# Mutating a minibinder against a PF14359 domain protein

The target is a PF14359 domain protein from Treponema socranskii.

Target sequence: MKLYISGPITGIENYEKNFLAAERALRLRGYIVVNPCKIRHHGTTWEDYMKKDIAALLACDGVATLPNWTNSRGANLEIRIAQALGMPVKRFTRWINETH

Starting binder: DSIEEELEKLFQQFKKIVLKEGLSEDEAIEKFLKRIGDILRKVEEREEKKGGDEETEEVLDRVEDYLLAFLQAIIDVVKEREEQ

Co-folded model of the target and the binder:
């Protein structure tokens, strides 16, 4: 099962540590993980970043959310897309506690 | 906050176990993940007893921020030990 990590980035110092910690935990539970902080982006605009991130999201089976994602423009968009497509969206801790 | 104080106490006890038992990074993370379920269940029970005075999602965000910080700190503790 392949999970996309969605969470706040803008305005958070060292946000990459949060994504990395969640990635490590999910991988130990046997998930395949897409960490958007590790995606190579082309261009410099928010729209360019989001296009690449959305492409990666669409290749996943579900979404693992980080805390406070509702404060993030990018995460809100990702989760609206996932929900509209019927992809499961759960807190990363909920994925960790499930049998897969 | 009493929730944050309880989490810090549990984390300090957990760090001592990681160091005393010489756990690898994977062993330390796995042991911590087994405790996350129990921690979150206790948090949810406390929120039910309050009768909804505080939004459960906001409490979970705060707790999970702590859990992420603890997870990163465990990784750092193991790395520092191995670099010595």
């Amino acid at each position: 099962m392949k999970l996309y990590i969605s969470g706040p980035i803008t305005g958070i110092e060292n946000y990459e540590k949060n994504f990395l910690a969640a990635e490590r935990a999910l991988r130990l539970r046997g998930y395949i993980v897409v960490n958007p902080c590790k995606i190579r982006h082309h261009g410099t605009t928010w729209e360019d970043y989001m296009k690449k991130d959305i492409a990666a999201l669409l290749a996943c089976d579900g979404v693992a959310t980080l805390p406070n994602w509702t404060n993030s423009r990018g995460a809100n968009l990702e989760i609206r897309i996932a929900q509209a497509l019927g992809m499961p969206v759960k807190r990363f801790t909920r994925w960790i506690n499930e049998t897969h | 906050d009493s929730i944050e104080e309880e989490l810090e106490k549990l984390f300090q006890q957990f760090k001592k176990i990681v160091l005393k038992e010489g756990l690898s990074e994977d062993e330390a993370i796995e042991k911590f993940l087994k405790r996350i379920g129990d921690i979150l269940r206790k948090v949810e029970e406390r929120e039910e007893k309050k009768g909804g005075d505080e939004e459960t999602e906001e409490v979970l965000d705060r707790v999970e921020d702590y859990l992420l910080a603890f997870l990163q700190a465990i990784i750092d503790v193991v790395k520092e030990r191995e670099e010595q």

All structures and outcomes here are computed predictions, and real binding may differ.

## Helix 2 and the target's arginines

The first mutant of the binder is Lys34Asn/Glu48Asp, both in helix 2. Lys34 only grazes the target's Arg29, and Glu48 has no lasting contact. It ranks about level with the starting design, which remains the running best. Asn34 hydrogen bonds to Arg29 and Asp48 forms a salt bridge with the target's Arg94, but the binder's Glu30 loses its bridge to Arg29. Gains and losses may simply cancel.

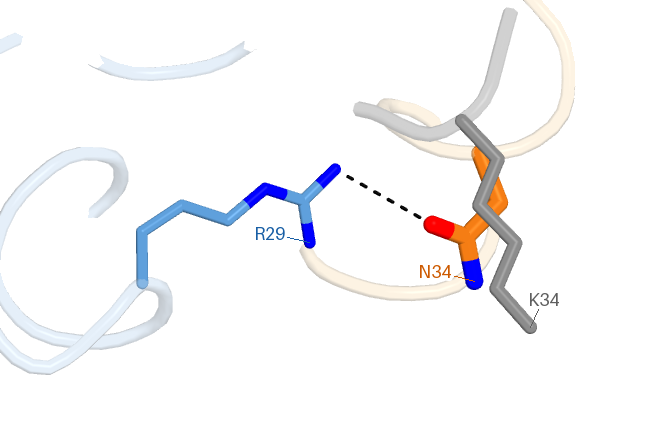
Lys34Asn beside the target's Arg29, with the old side chain gray, the new one orange and target residues blue. Throughout, dashed lines are the polar contacts of just the one model drawn; a bond that most other predictions lack is treated as absent in the text.

Glu25Asp/Leu60Ser shortens an acid paired with the target's Arg24 and replaces a helix 3 leucine resting on the target's Arg91. Predicted binding is essentially unchanged, and neither mutation is kept. Asp25 still reaches Arg24, and Ser60 still lies against Arg91. Both positions seem to tolerate a smaller side chain.

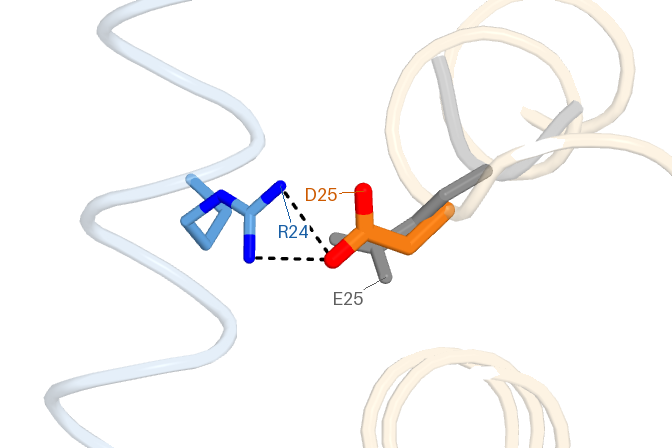
Glu25Asp with the target's Arg24.

## Contacts spread across helices 2 and 3

In Leu33Phe/Asp61Tyr, two binder residues become aromatic. Leu33 lies against the target's Ala25, Arg29 and Ile96. Asp61 sits on the target's Pro67 and Asn68 loop, hydrogen bonds to the Asn68 backbone and pairs with Arg91. The mutant ranks far worse and is dropped. Phe33 keeps Ala25 and Ile96, while Tyr61 retains only Pro67. Losing the aspartate's polar bonds is a plausible cause, although Phe33 may contribute.

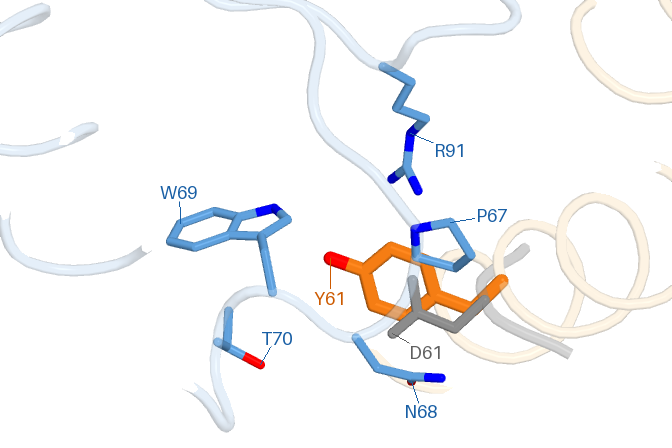
Asp61Tyr among the target's Pro67, Asn68 and Arg91.

Glu30Asp/Ile36Lys alters the binder's salt bridge to the target's Arg29 and its hydrophobic contact with the target's Thr93. This pair is predicted to impair binding, so the running best stands. Asp30 keeps the bridge, and Lys36 stays on Thr93 while adding a hydrogen bond to the target's Asn97. The contacts do not explain the decline, though a new positive charge may be unwelcome on this arginine-rich face.

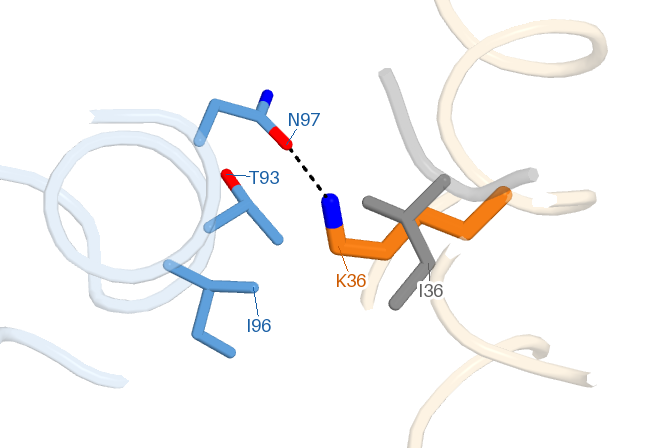
Ile36Lys near the target's Thr93, Ile96 and Asn97.

Glu25Asp/Asp26Asn changes both binder acids that pair with the target's Arg24; Asp26 also touches the target's Leu28. By the model, this mutant is about as likely to bind as the running best, and it is not adopted. Asp25 holds its salt bridge, while Asn26 hydrogen bonds to Arg24 and stays against Leu28. A single negative charge may be enough here.

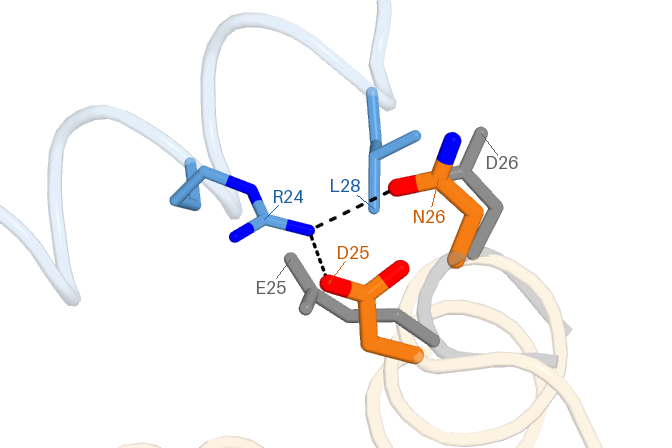
Asp26Asn and Glu25Asp beside the target's Arg24 and Leu28.

## Helix 3 and the surface around the target's Pro67

Asp61Glu/Leu68His lengthens the aspartate that binds the target's loop and Arg91. It also replaces a leucine nestled among the target's Asn18, Ala22, Pro67 and Phe92. The mutant is predicted to bind much more weakly and is discarded. The model cannot place it reliably, so there are no new contacts to read. Histidine may be too polar for that largely hydrophobic patch, or glutamate too long for the bonds that aspartate makes.

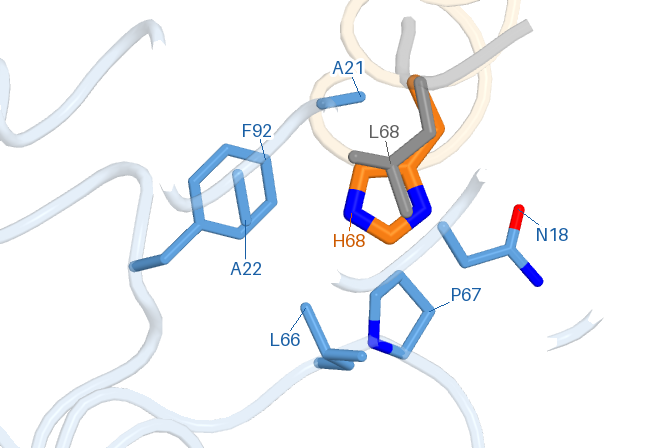
Leu68His with the target's Asn18, Ala22, Pro67 and Phe92.

Next comes Glu64Gly/Leu71Tyr. The binder's Glu64 lies across the target's Pro67, Arg91, Phe92 and Thr93, with a salt bridge to Arg91 and a hydrogen bond to Thr93. Leu71 covers the target's Ala21. The ranking falls sharply, and the running best is retained. Tyr71 reaches both Ala21 and Ala25 of the target, but Gly64 hardly meets Pro67 and Phe92. Glycine removes packing and polar bonds together and tends to weaken helices, making it the likelier culprit.

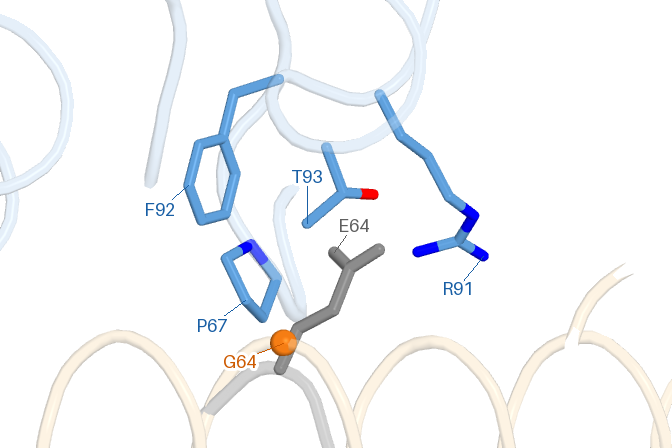
Glu64Gly against the target's Pro67, Arg91, Phe92 and Thr93.

Leu60Ile/Leu71Ile swaps two binder leucines for their isomer, one resting on the target's Arg91 and the other on its Ala21. The mutant ranks better and becomes the running best, carrying both isoleucines forward. Each keeps its predecessor's partner, and the binder's Leu68 now touches Ala21 as well. Branching nearer the backbone may let helix 3 settle more snugly, though the two mutations cannot be credited separately.

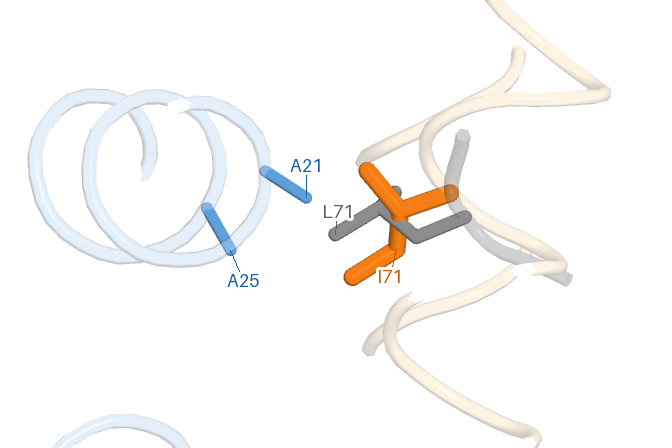
Leu71Ile next to the target's Ala21 and Ala25.

Asp61Ser/Glu64Leu removes two binder acids that share the target's Arg91 and hydrogen bond to its Asn68 and Thr93, respectively. By the model, the mutant is far less likely to bind, and it is set aside. No dependable binding arrangement emerges. Serine is short and leucine cannot hydrogen bond through its side chain, so the polar network around Arg91 probably comes apart.

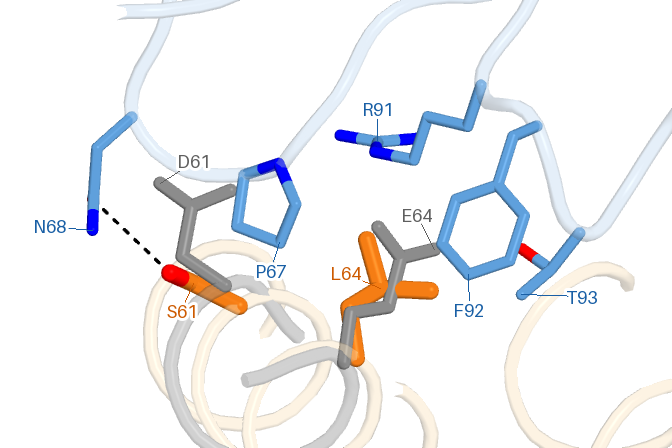
Glu64Leu and Asp61Ser with the target's Pro67, Asn68, Arg91, Phe92 and Thr93.

Glu30Trp/Asp61Val puts hydrophobic residues in place of the acid paired with the target's Arg29 and the acid bonded to its Asn68 and Arg91. It ranks worse and is not kept. Trp30 lies on the target's Leu28 and Arg29, while Val61 only brushes the loop, and the binder's Asp65 loses its hydrogen bond to Asn68. New contacts, including a bridge from the binder's Glu47 to Arg91, may soften the loss.

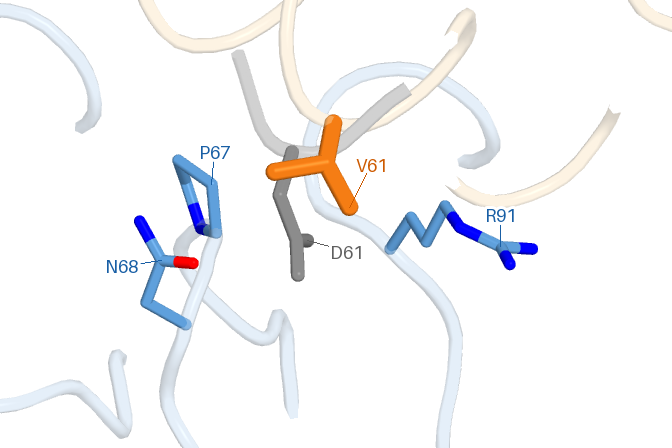
Asp61Val beside the target's Pro67, Asn68 and Arg91.

Ile36Val/Glu64Lys trims a binder side chain that touches the target's Thr93 and reverses the charge of the glutamate bonded to Arg91 and Thr93. Predicted binding is severely impaired, leaving the running best in place. The mutant's position on the target is uncertain. Lysine would face a positively charged arginine, which seems a greater disturbance than the loss of a methyl group at position 36.

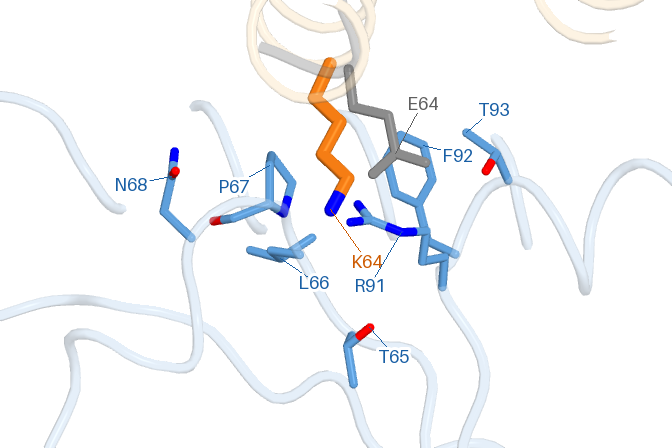
Glu64Lys laid onto the earlier design's pose, near the target's Pro67, Arg91, Phe92 and Thr93.

## Helix 2 near the target's Asn97

Asp38Gly/Arg41Asp changes two binder residues that have no persistent contact with the target. The mutant is predicted to bind more tightly and takes over as the running best. Gly38 remains out of contact, but Asp41 hydrogen bonds to the target's Asn97. The binder's Leu40 and Glu44 also engage Asn97, and Glu44 meets the target's Arg94, while contacts with the target's Arg29 and Ile96 are lost. Trading arginine for an acid may help the helix approach Arg94, although Gly38 could also play a part.

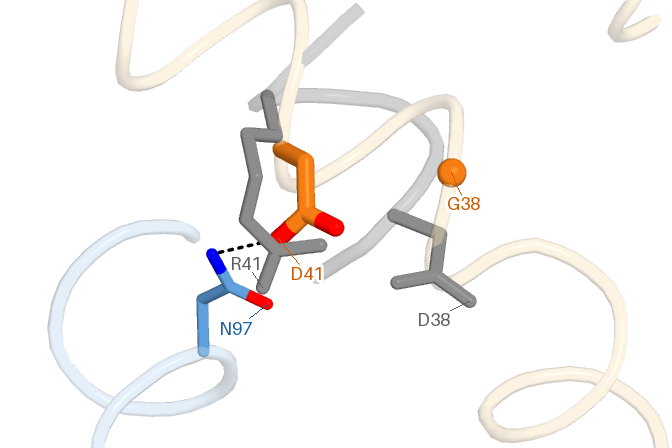
Arg41Asp and Asp38Gly with the target's Asn97, the old binder laid onto the new pose.

## The middle and edges of the interface

Ile29Asn/Leu40Tyr/Glu64Gln/Ile71Leu spans both contacting helices. Ile29 rests on the target's Arg24 and Leu28, Leu40 on its Thr93 and Asn97, and Ile71 on its Ala21, while Glu64 bonds to its Arg91 and Thr93. This combination ranks far worse and is abandoned. Asn29 and Leu71 make only glancing contacts, and Tyr40 hydrogen bonds to Thr93 but leaves Asn97. Gln64 keeps the glutamate's packing without its polar bonds. That suggests shape alone is insufficient at position 64, though the other mutations may share the blame.

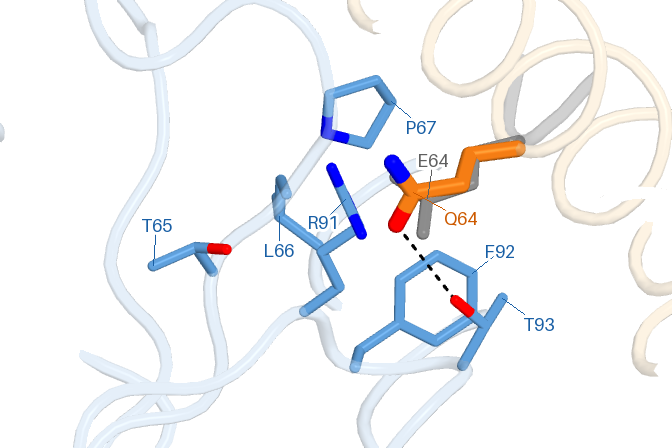
Glu64Gln among the target's Pro67, Arg91, Phe92 and Thr93.

Glu25Leu/Glu57Met/Leu67Phe/Gln72Phe makes the binder's surface more hydrophobic. Glu25 and Glu57 pair with the target's Arg24 and Arg91, Leu67 skims its Thr93, and Gln72 lies against its Lys17. The model predicts much weaker binding, and none of these is carried forward. Leu25 and Phe72 keep their partners through packing, while Met57 and Phe67 scarcely reach the target. The binder's Leu40 and Asp41 also let go of the target's Asn97. Nonpolar contact apparently fails to make up for the lost salt bridges.

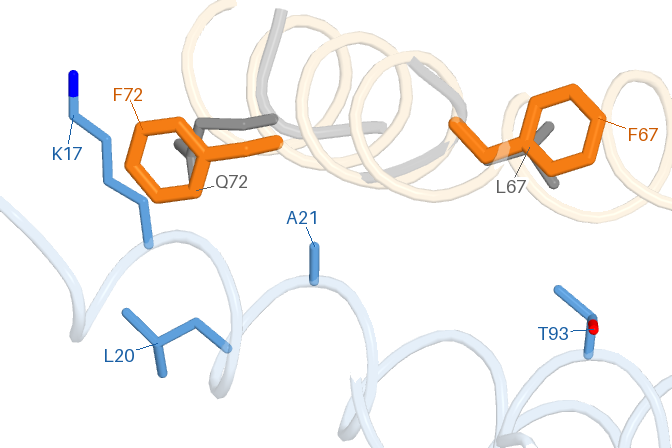
Gln72Phe and Leu67Phe with the target's Lys17, Leu20, Ala21 and Thr93.

Leu40Gln/Leu68Lys makes two binder leucines polar. Leu40 touches the target's Thr93 and Asn97, and Leu68 fills the space among its Asn18, Ala21, Ala22, Pro67 and Phe92. The mutant is much less likely to bind, by the model, and the running best holds. No trustworthy complex is predicted. Burying lysine's charge would be costly, and together with the earlier histidine mutant this hints that position 68 needs a nonpolar residue.

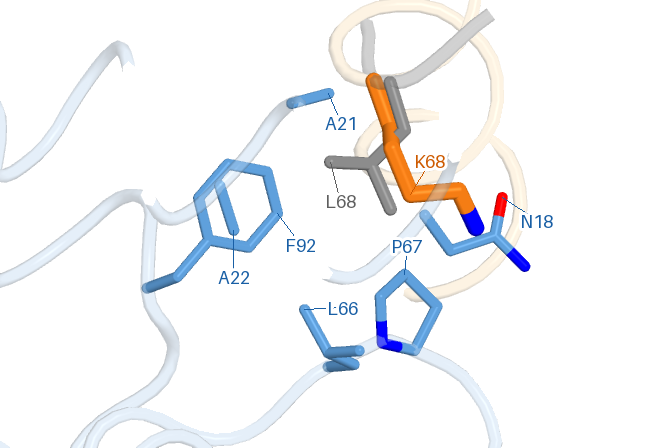
Leu68Lys among the target's Asn18, Ala21, Ala22, Pro67 and Phe92.

Asp26Tyr/Val43Asp/Glu57Gln/Glu64Phe replaces the binder's Asp26, which pairs with the target's Arg24, and Glu57 and Glu64, which pair with its Arg91. Val43 only just reaches the target's Thr93. This mutant ranks far below the running best and is dropped. The model finds no convincing placement for it. Removing so much charge pairing is a likely reason, and phenylalanine could not supply the glutamate's hydrogen bond to Thr93.

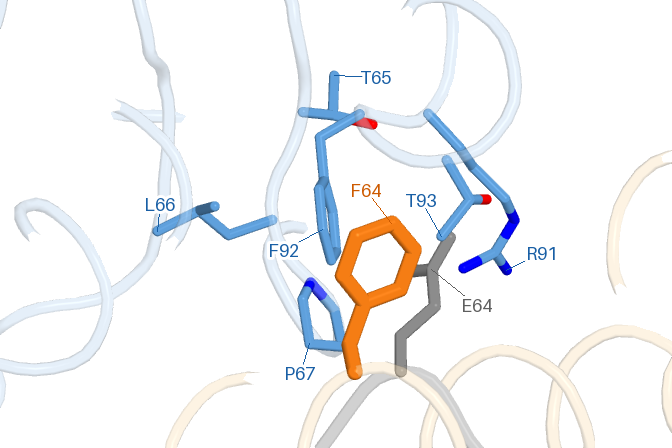
Glu64Phe laid onto the earlier design's pose, beside the target's Pro67, Arg91, Phe92 and Thr93.

In Glu30Tyr/Asp61Ser, the binder's Glu30 by now only brushes the target's Leu28, whereas Asp61 still bonds to the target's Asn68 and Arg91. The pair is predicted to impair binding greatly and is not kept. Tyr30 remains marginal, and Ser61 makes only faint contact with the loop. The binder's Glu44 and Glu47 also lose contacts. Since Glu30 was doing little at the interface, the missing aspartate is the more probable cause.

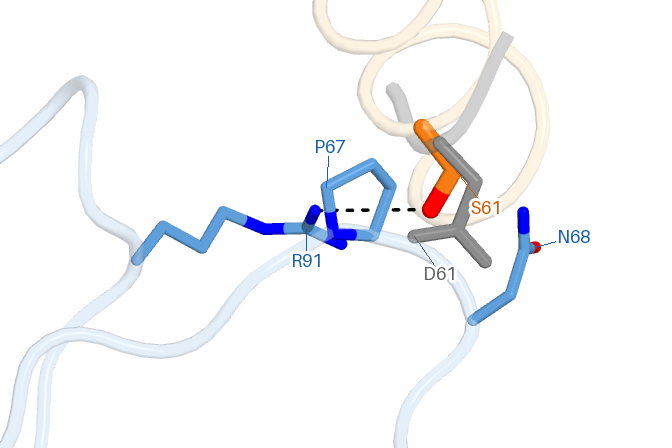
Asp61Ser with the target's Pro67, Asn68 and Arg91.

## Helix 2 along the target's C-terminal helix

Leu40Phe/Glu44Ala/Glu48Asp/Arg81Leu mainly changes helix 2. Leu40 lies on the target's Thr93 and Asn97, Glu44 touches its Arg94 and hydrogen bonds to Asn97, and Glu48 pairs with Arg94. The binder's Arg81 has no regular partner on the target. The mutant ranks better and becomes the running best. Phe40 extends its packing to the target's Ile96, Ala44 stays against Arg94 without the hydrogen bond, Asp48 keeps the salt bridge, and Leu81 remains clear. The broader ring may cover this helix better, but no mutation is isolated, and the similar Tyr40 appeared in a poorly ranked mutant.

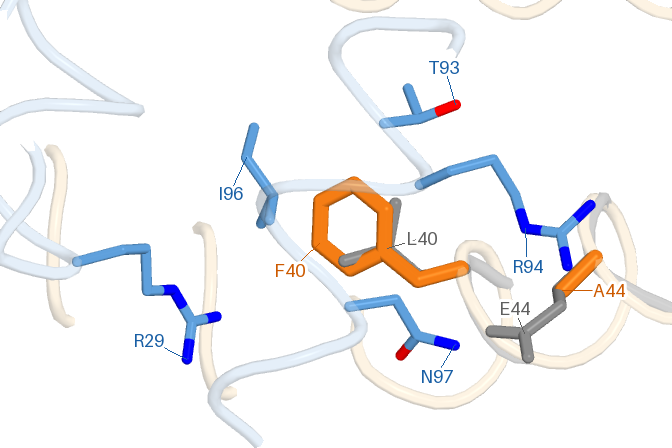
Leu40Phe and Glu44Ala with the target's Thr93, Arg94, Ile96 and Asn97.

## The resulting design

The overall best combines Leu60Ile/Leu71Ile, Asp38Gly/Arg41Asp and Leu40Phe/Glu44Ala/Glu48Asp/Arg81Leu. It ranks far better than the starting binder, and its interface is predicted with confidence.

Final binder: DSIEEELEKLFQQFKKIVLKEGLSEDEAIEKFLKRIGGIFDKVAEREDKKGGDEETEEVIDRVEDYLLAFIQAIIDVVKELEEQ

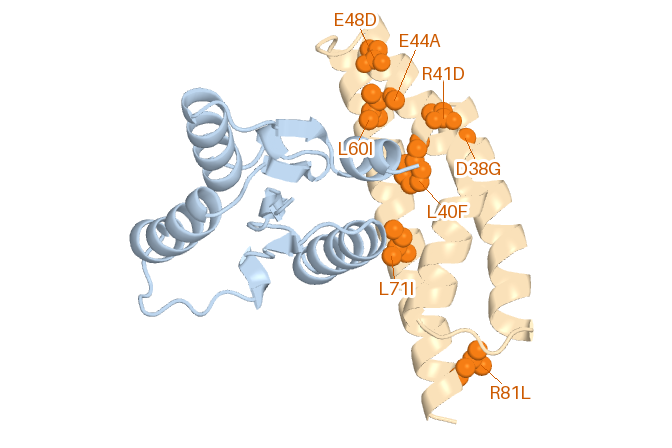
The whole final complex, with the target pale blue, the binder pale orange and side chains that differ from the start as orange spheres.

## What this target wants from a binder

The predictions favor an acidic binder face with a few well-placed hydrophobic residues. Helix 3 appears to carry the interface. Asp61 and Glu64 share the target's Arg91 and hydrogen bond to its Asn68 backbone and Thr93, supported by the binder's Glu57 and Asp65. Beside them, Leu68 fills the patch around the target's Ala22, Pro67 and Phe92. Every mutant altering position 61, 64 or 68 ranks worse, although each includes other changes. The favored design also has isoleucines at positions 60 and 71, against the target's Arg91 and Ala21.

On helix 2, the predictions favor a large nonpolar residue at position 40 over the target's Thr93, Ile96 and Asn97, with Asp41 bonded to Asn97 and acids at 47 and 48 facing the target's Arg94. Near the target's Arg24, the binder's Ile29 provides packing, while positions 25 and 26 tolerate conservative changes that leave an acid. The bridge to the target's Arg29 appears dispensable.

By these predictions, a designer should avoid neutralizing or reversing the charges at positions 61 and 64, putting polar residues at position 68, and trading salt bridges to the target's arginines for hydrophobic bulk.